Mutating a helical minibinder against a DUF4258 protein

The binder covered a broad surface of its target, a DUF4258 domain-containing protein from Cyclobacteriaceae. That surface ran from a helix near the N-terminus, across several strands and loops, to a C-terminal helix, and it mixed basic side chains with hydrophobic patches. The binder, 89 residues long, lay against it with two helices joined by a loop.

Target sequence: MKNFHFPGTIQLSNHCSSRIIQRGISDEAIRLVIYYGDIIHKQRLKFHFLTRARCQKLDIPIELVRDLMVITNLNRTEVVTCYKNPNAIHEVKKKSKRLGRTPKYQKQNRQIIRELKKQQVA

Starting binder: HHHHHHHEEEEEEEEENERLMERITAIFESRLVEAVQRFDEMAQRNGGRITPEMDEEYDRVMQEIAQNMFEALEEFEEEMEEERRRRQQ

Predicted starting complex, target first:
Amino acid sequence: MKNFHFPGTIQLSNHCSSRIIQRGISDEAIRLVIYYGDIIHKQRLKFHFLTRARCQKLDIPIELVRDLMVITNLNRTEVVTCYKNPNAIHEVKKKSKRLGRTPKYQKQNRQIIRELKKQQVA
Amino acid sequence: HHHHHHHEEEEEEEEENERLMERITAIFESRLVEAVQRFDEMAQRNGGRITPEMDEEYDRVMQEIAQNMFEALEEFEEEMEEERRRRQQ
Repeated sequence: MKNFHFPGTIQLSNHCSSRIIQRGISDEAIRLVIYYGDIIHKQRLKFHFLTRARCQKLDIPIELVRDLMVITNLNRTEVVTCYKNPNAIHEVKKKSKRLGRTPKYQKQNRQIIRELKKQQVA
Repeated sequence: HHHHHHHEEEEEEEEENERLMERITAIFESRLVEAVQRFDEMAQRNGGRITPEMDEEYDRVMQEIAQNMFEALEEFEEEMEEERRRRQQ
């Protein structure tokens, strides 16, 4: 295995650390995704993932990080959570049109937005 | 005079929109954290053991919350763009 450099210190919450160990997701896989993966920003959250192409370029075993999405805070000091899903990269990159949005979420999201706008007028 | 006045209003609106988007994100970040906590409680009730079915449910829930967040942020951005276009007409 190549020696990969992991600059800085990132913390897993006690809860998140226990979950990852029980699921067999290695600390190495998480750090590879964070430090060598692509990043999509959603405000103060970072969504980290490794593509097949980037794994091939960096000689990272794809099976170690396949389908793994890691969510961190903005300064990458803490992992909020991680999950595996074959569609995770596609969904994080995809921009939906209103017709392609999930009907269940649309109603809830419109309510959230309305409430937040009310609070800003104070 | 007009250029300075309009420039400052646009900056204030952009800053306010950014704050609202951060508040939307905070709601969904809280939902992610709460879901992790609920799943941990479920695992504890199962003697700390995690079944394949529990793993699949966890991953499904996390992806659903993330997708919901993406759609909420997109909905907000579209509403702000529509409001801006109406003001320019």

All structures and binding effects here were inferred by computation, not observed. Each design was compared with the parent sequence, meaning the best one found up to that point.

The first design, E75W, was strongly disfavored by the calculation. In the binder's second helix, Glu75 had formed salt bridges with target Arg98, Arg101 and Arg110 and lain against Ile113. With tryptophan, no reliable complex emerged, perhaps because the large ring did not fit there.

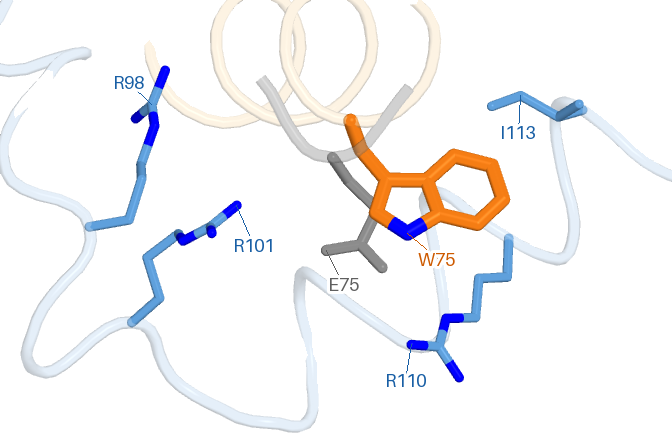
E75W with target Arg98, Arg101, Arg110 and Ile113, showing the old side chain in gray, the new in orange and the target's residues in blue. Each close-up shows one of several predicted models, with close polar atoms joined by dashes; some don't hold up in repeat predictions, and the text doesn't count them.

E71M was predicted to impair binding severely. One turn earlier on that helix, Glu71 had touched target Arg101 and hydrogen-bonded to the side chain and backbone of Thr102. Methionine is a poor substitute for such an acceptor, and the binder's placement became uncertain.

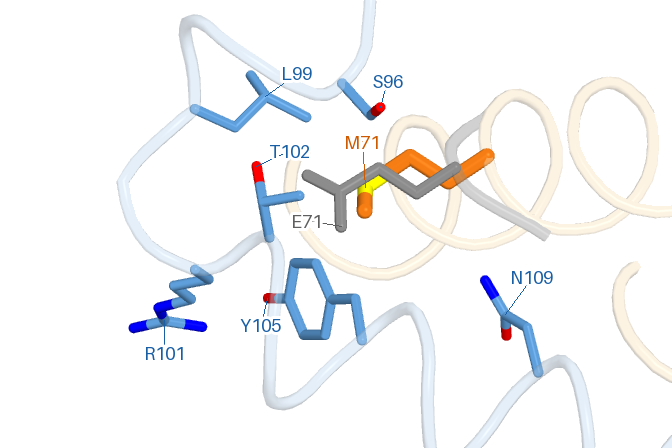
E71M near target Arg101, Thr102 and Tyr105.

Predicted affinity was higher for D59N+Q67E, which became the parent sequence. Both sites lay on the second helix. Asn59 replaced a salt bridge to target Arg23 with a hydrogen bond and kept its bond to the Lys84 backbone. Position 67 left target Thr102 and Tyr105 for a salt bridge with Lys104, despite approaching the like-charged Glu91. Binder Glu71 also shifted from Thr102 to target Pro103. Neither mutation was tested alone.

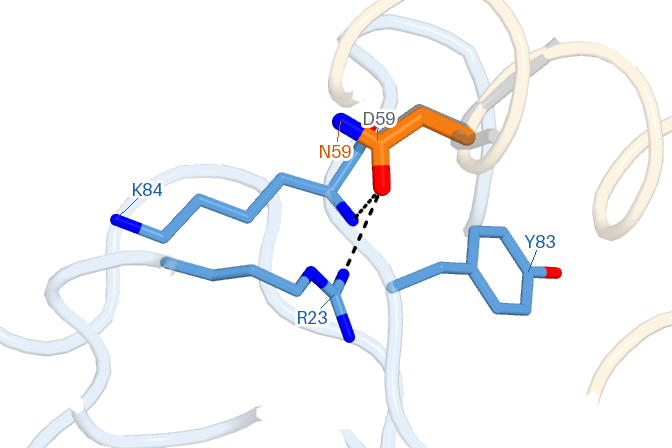
D59N with target Arg23, Tyr83 and Lys84.

T51S+E75L was expected to be a stronger binder and was carried forward. Loop position 51 had no lasting target contact before or after. Leu75 gave up the salt bridge to target Arg110 but nestled against Asn109, Arg110 and Ile113. A medium-sized aliphatic group plausibly suited this stretch of helix better than bulky tryptophan, although the serine may also have contributed.

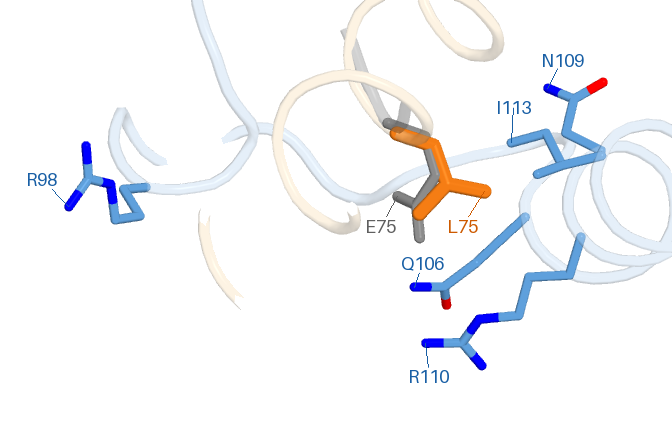
E75L with target Asn109, Arg110 and Ile113.

The calculation heavily disfavored G48Q+I50Q+E83Q. In the binder's loop, the Gly48 backbone had hydrogen-bonded to target Gln22, and Ile50 had covered Arg19, Gln22 and Arg23. Glu83, on the second helix, had only grazed target Lys117. No dependable pose was found, possibly because the loop needed glycine's flexibility or isoleucine's hydrophobic bulk.

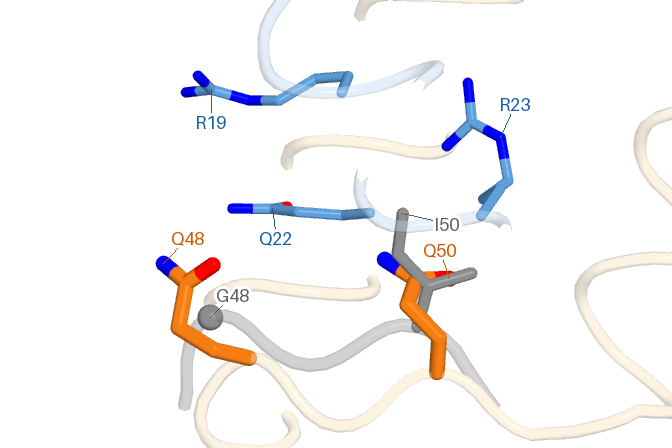
I50Q and G48Q beside target Arg19, Gln22 and Arg23.

M69Y was predicted to improve binding and joined the parent sequence. Met69, midway along the second helix, had rested on target Lys42, Leu45 and Phe47. Tyrosine kept those contacts and added a hydrogen bond to the Lys42 backbone, while the binder's first helix gained contacts with target Arg44 and Arg23. A ring with a polar tip seemed well matched to a hydrophobic strand surface with accessible backbone.

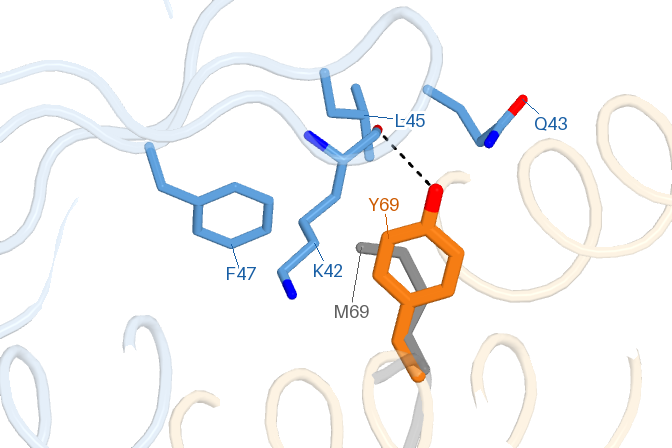
M69Y with target Lys42, Gln43, Leu45 and Phe47.

A26E+Y58F+F76A was favored by the calculation, and all three mutations were kept. Position 26, on the first helix, still only brushed target Arg44. On the second, Phe58 stayed against target Arg23 without tyrosine's hydrogen bond to Thr81, and Ala76 still reached Ile113. Elsewhere, binder Glu29 gained a hydrogen bond to target Asn73, and binder Gln63 met Ala88. The gain could not be assigned to any one mutation.

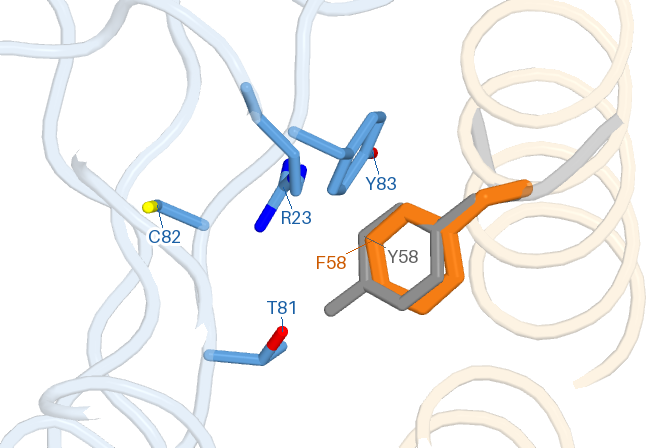
Y58F with target Arg23, Thr81, Cys82 and Tyr83.

With E26A+Q44D, both in the first helix, predicted affinity was lower. Asp44 turned a glancing contact with target Arg19 into a salt bridge, and Ala26 remained at the fringe of target Arg44. Binder Glu29, however, lost its bond to Asn73. A new charge pair was thus no guarantee of a better prediction.

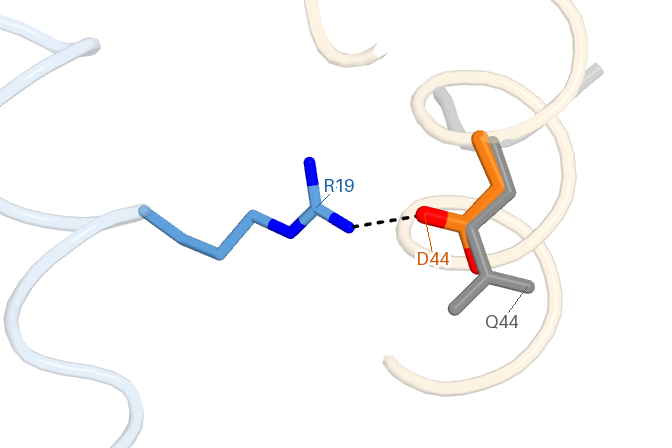
Q44D beside target Arg19.

D55Q left predicted affinity essentially unchanged and was not adopted. Early in the second helix, Asp55 had paired with target Arg23, whereas glutamine merely skimmed Ile20, Arg23 and Gly24. The bond from binder Gly48 to target Gln22 also disappeared, so both interactions appeared dispensable here.

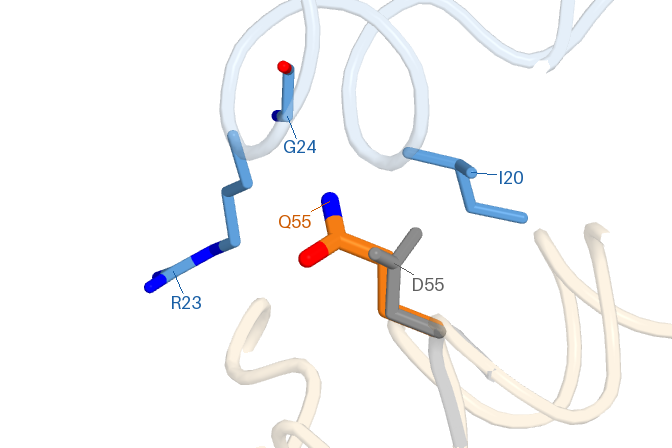
D55Q with target Ile20, Arg23 and Gly24.

F39T was expected to be a weaker binder. Phe39 had extended from the first helix onto target Arg23, but threonine made no consistent contact. An aromatic face can lie along an arginine side chain, and the short replacement probably could not reach.

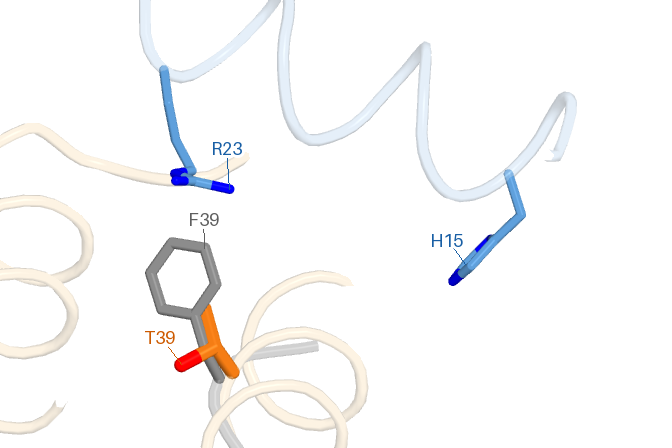
F39T near target His15 and Arg23.

The calculation disfavored D55E+F58M+E83F, all on the second helix. Glu55 lost the salt bridge to target Arg23, while Met58 stayed against that residue. Phe83 abandoned the salt bridge that Glu83 had by then formed with target Lys117. Since D55Q had been neutral, the changes at 58 and 83 were the likelier causes.

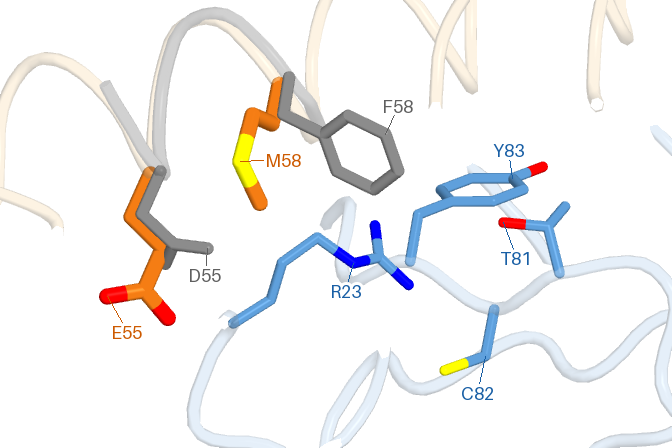
F58M and D55E with target Arg23, Thr81, Cys82 and Tyr83.

E78Y was predicted to impair binding. In this parent sequence, neither glutamate nor tyrosine at this second-helix position held a steady target contact, so the contacts did not explain the result.

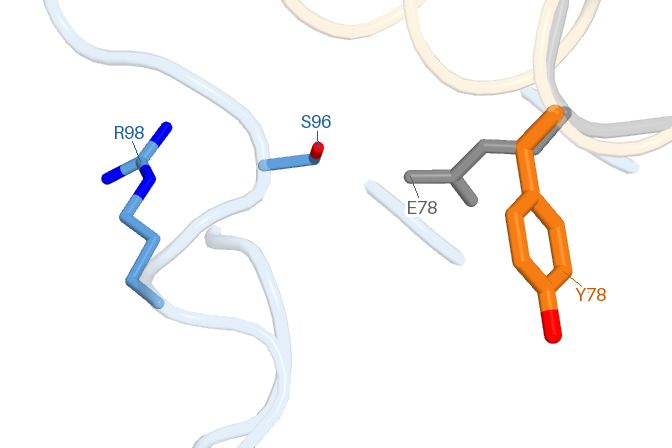
E78Y near target Ser96 and Arg98.

Predicted affinity was also lower for E67V+E74P. Val67 still touched target Glu91 and removed the charge repulsion there, but Pro74 lost a salt bridge to target Arg98. Proline may also have distorted the second helix, masking any benefit from valine.

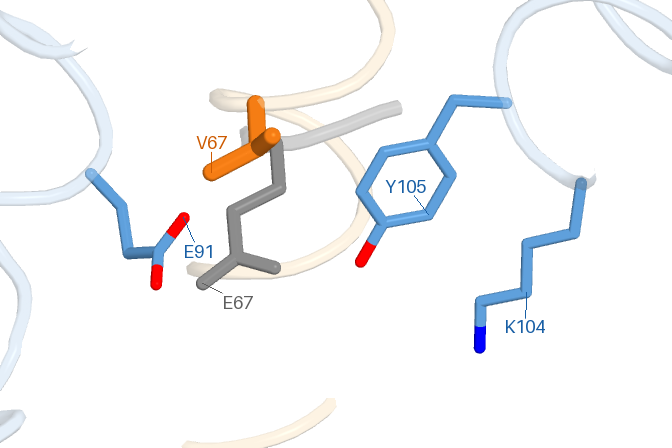
E67V with target Glu91, Lys104 and Tyr105.

Q63E was expected to be a much weaker binder. From the second helix, Gln63 had hydrogen-bonded to target Tyr83 and contacted Asn85 and Ala88. Glutamate lost Tyr83 and Ala88, touching only Asn85 and Pro86. The two side chains are nearly the same shape, which suggested that this site needed a hydrogen-bond donor or could not accommodate a negative charge.

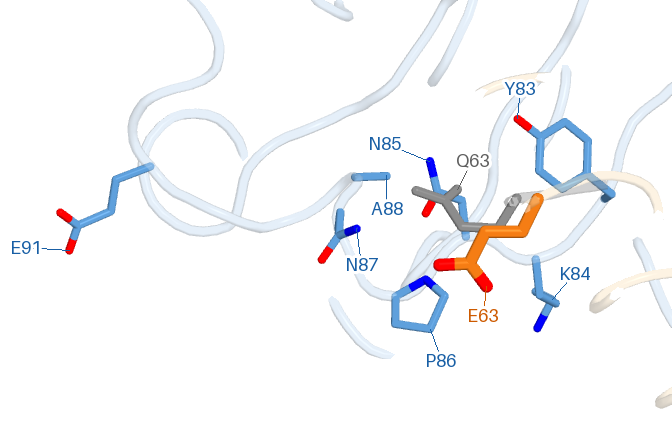
Q63E with target Tyr83, Asn85, Pro86 and Ala88.

F28S+L73E was strongly disfavored by the calculation. Phe28 on the first helix had leaned on target Ile112, and Leu73 on the second had covered Lys42 and Gln43. With both made polar, no credible complex formed, presumably for lack of hydrophobic packing at one or both sites.

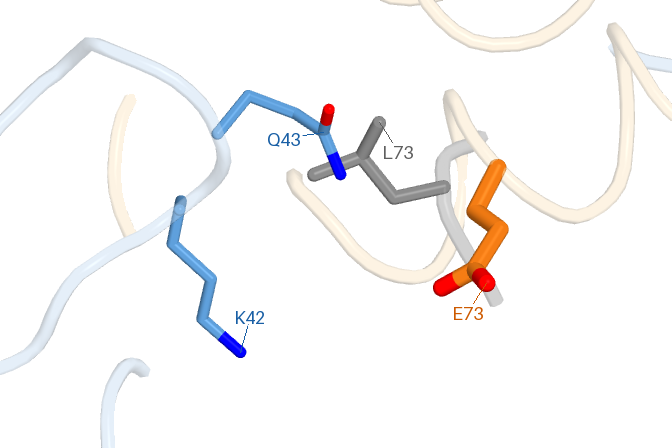
L73E beside target Lys42 and Gln43, with the variant laid onto the earlier design's pose.

For R19G+Y69G, predicted affinity was far lower. Binder position 19, in the first helix, was only marginally in touch with target Gln120 either way. Gly69 lost all of tyrosine's contacts with target Lys42, Leu45 and Phe47. That was the likeliest cause, though the glycines could also have loosened both helices.

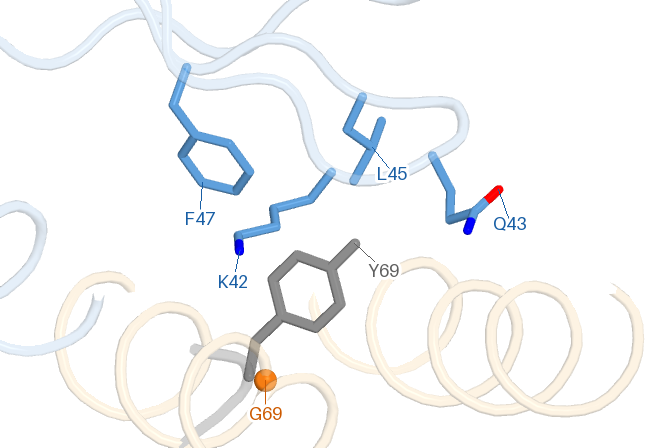
Y69G with target Lys42, Gln43, Leu45 and Phe47.

I50V+L73H was predicted to impair binding. The shorter Val50 kept target Gln22 but no longer reached Arg19, while His73 still lay on Lys42 and Gln43. The binder's first helix also lost contacts with target Leu45 and Ile112, hinting at a poorer overall fit.

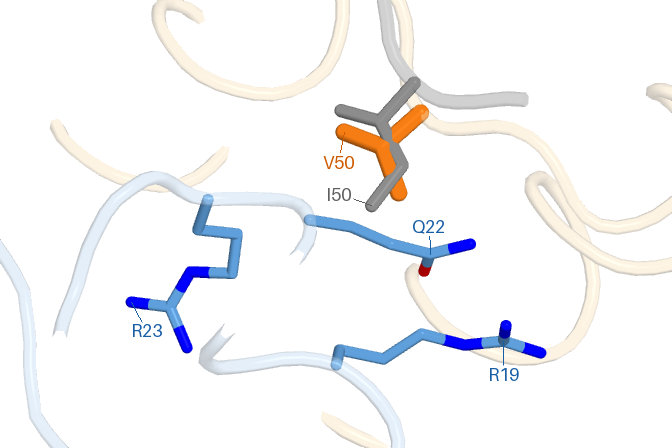
I50V with target Arg19, Gln22 and Arg23.

The calculation disfavored R19F+F28L by a wide margin. Phe19 settled against target Gln120, but Leu28 lost Ile112, and other first-helix contacts with target Gln43 and Leu45 vanished. Together with the serine variant, this suggested that position 28 needed a large ring, though neither replacement was tested alone.

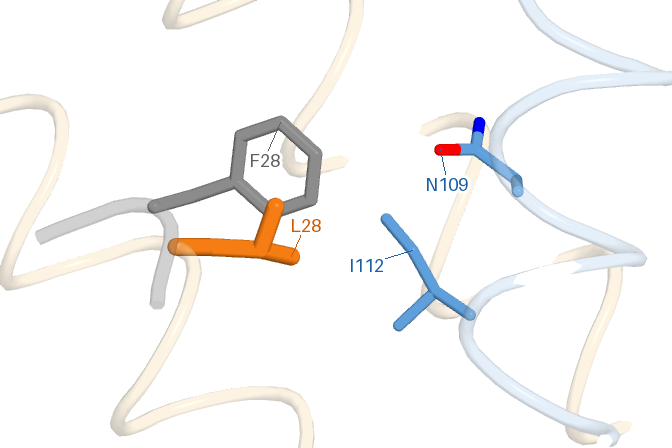
F28L near target Asn109 and Ile112.

L20N+E29W, both in the first helix, was expected to bind far more weakly. Leu20 had lain on target Leu116 and Lys117. Glu29 had formed a salt bridge with target Arg44, touched Leu45 and hydrogen-bonded to Asn73. The binder could no longer be placed with confidence, and either lost hydrophobic packing or a bulky ring in a polar site could have been responsible.

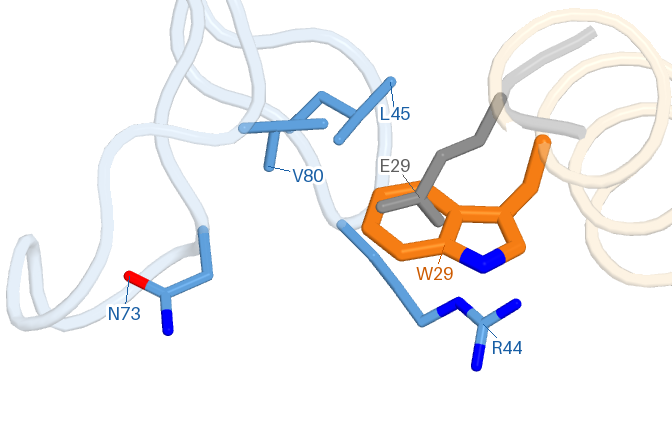
E29W with target Arg44, Leu45, Asn73 and Val80.

The best design overall was therefore A26E+T51S+Y58F+D59N+Q67E+M69Y+E75L+F76A. Its predicted affinity was much higher than that of the starting binder, and its interface was modelled with confidence.

Final binder: HHHHHHHEEEEEEEEENERLMERITEIFESRLVEAVQRFDEMAQRNGGRISPEMDEEFNRVMQEIAENYFEALELAEEEMEEERRRRQQ

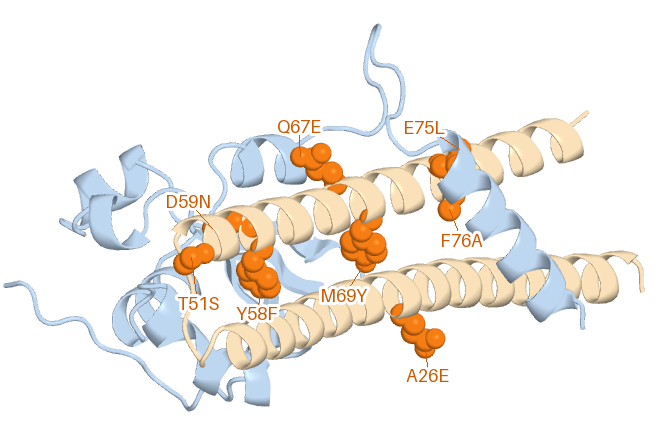
The whole final complex, with the target in pale blue, the binder in pale orange and side chains differing from the start as orange spheres.

The predictions favored hydrophobic packing on this basic target, supported by well-placed polar bonds. The clearest preferences, each isolated by a single mutation, were for binder Tyr69 over target Lys42, Leu45 and Phe47, a neutral Gln63 at target Tyr83, and an aromatic Phe39 against target Arg23. Glu71, which ended up bonded to the backbone of target Lys104 and Tyr105, was preferred to methionine in the starting binder.

With less certainty, because these sites changed in combination, the predictions favored binder Leu20, Phe28 and Leu75 along the target's C-terminal helix, Ile50 against its N-terminal helix and Leu73 beside its Lys42. They also favored an acidic binder Glu29 between target Arg44 and Asn73. Salt bridges were an unreliable guide, as the one from binder Asp55 could be lost without predicted cost. The changes to avoid, by these calculations, were shrinking the hydrophobic contact residues or making them polar, placing a negative charge at 63 or tryptophan at 75, and probably putting glycine or proline inside the helices.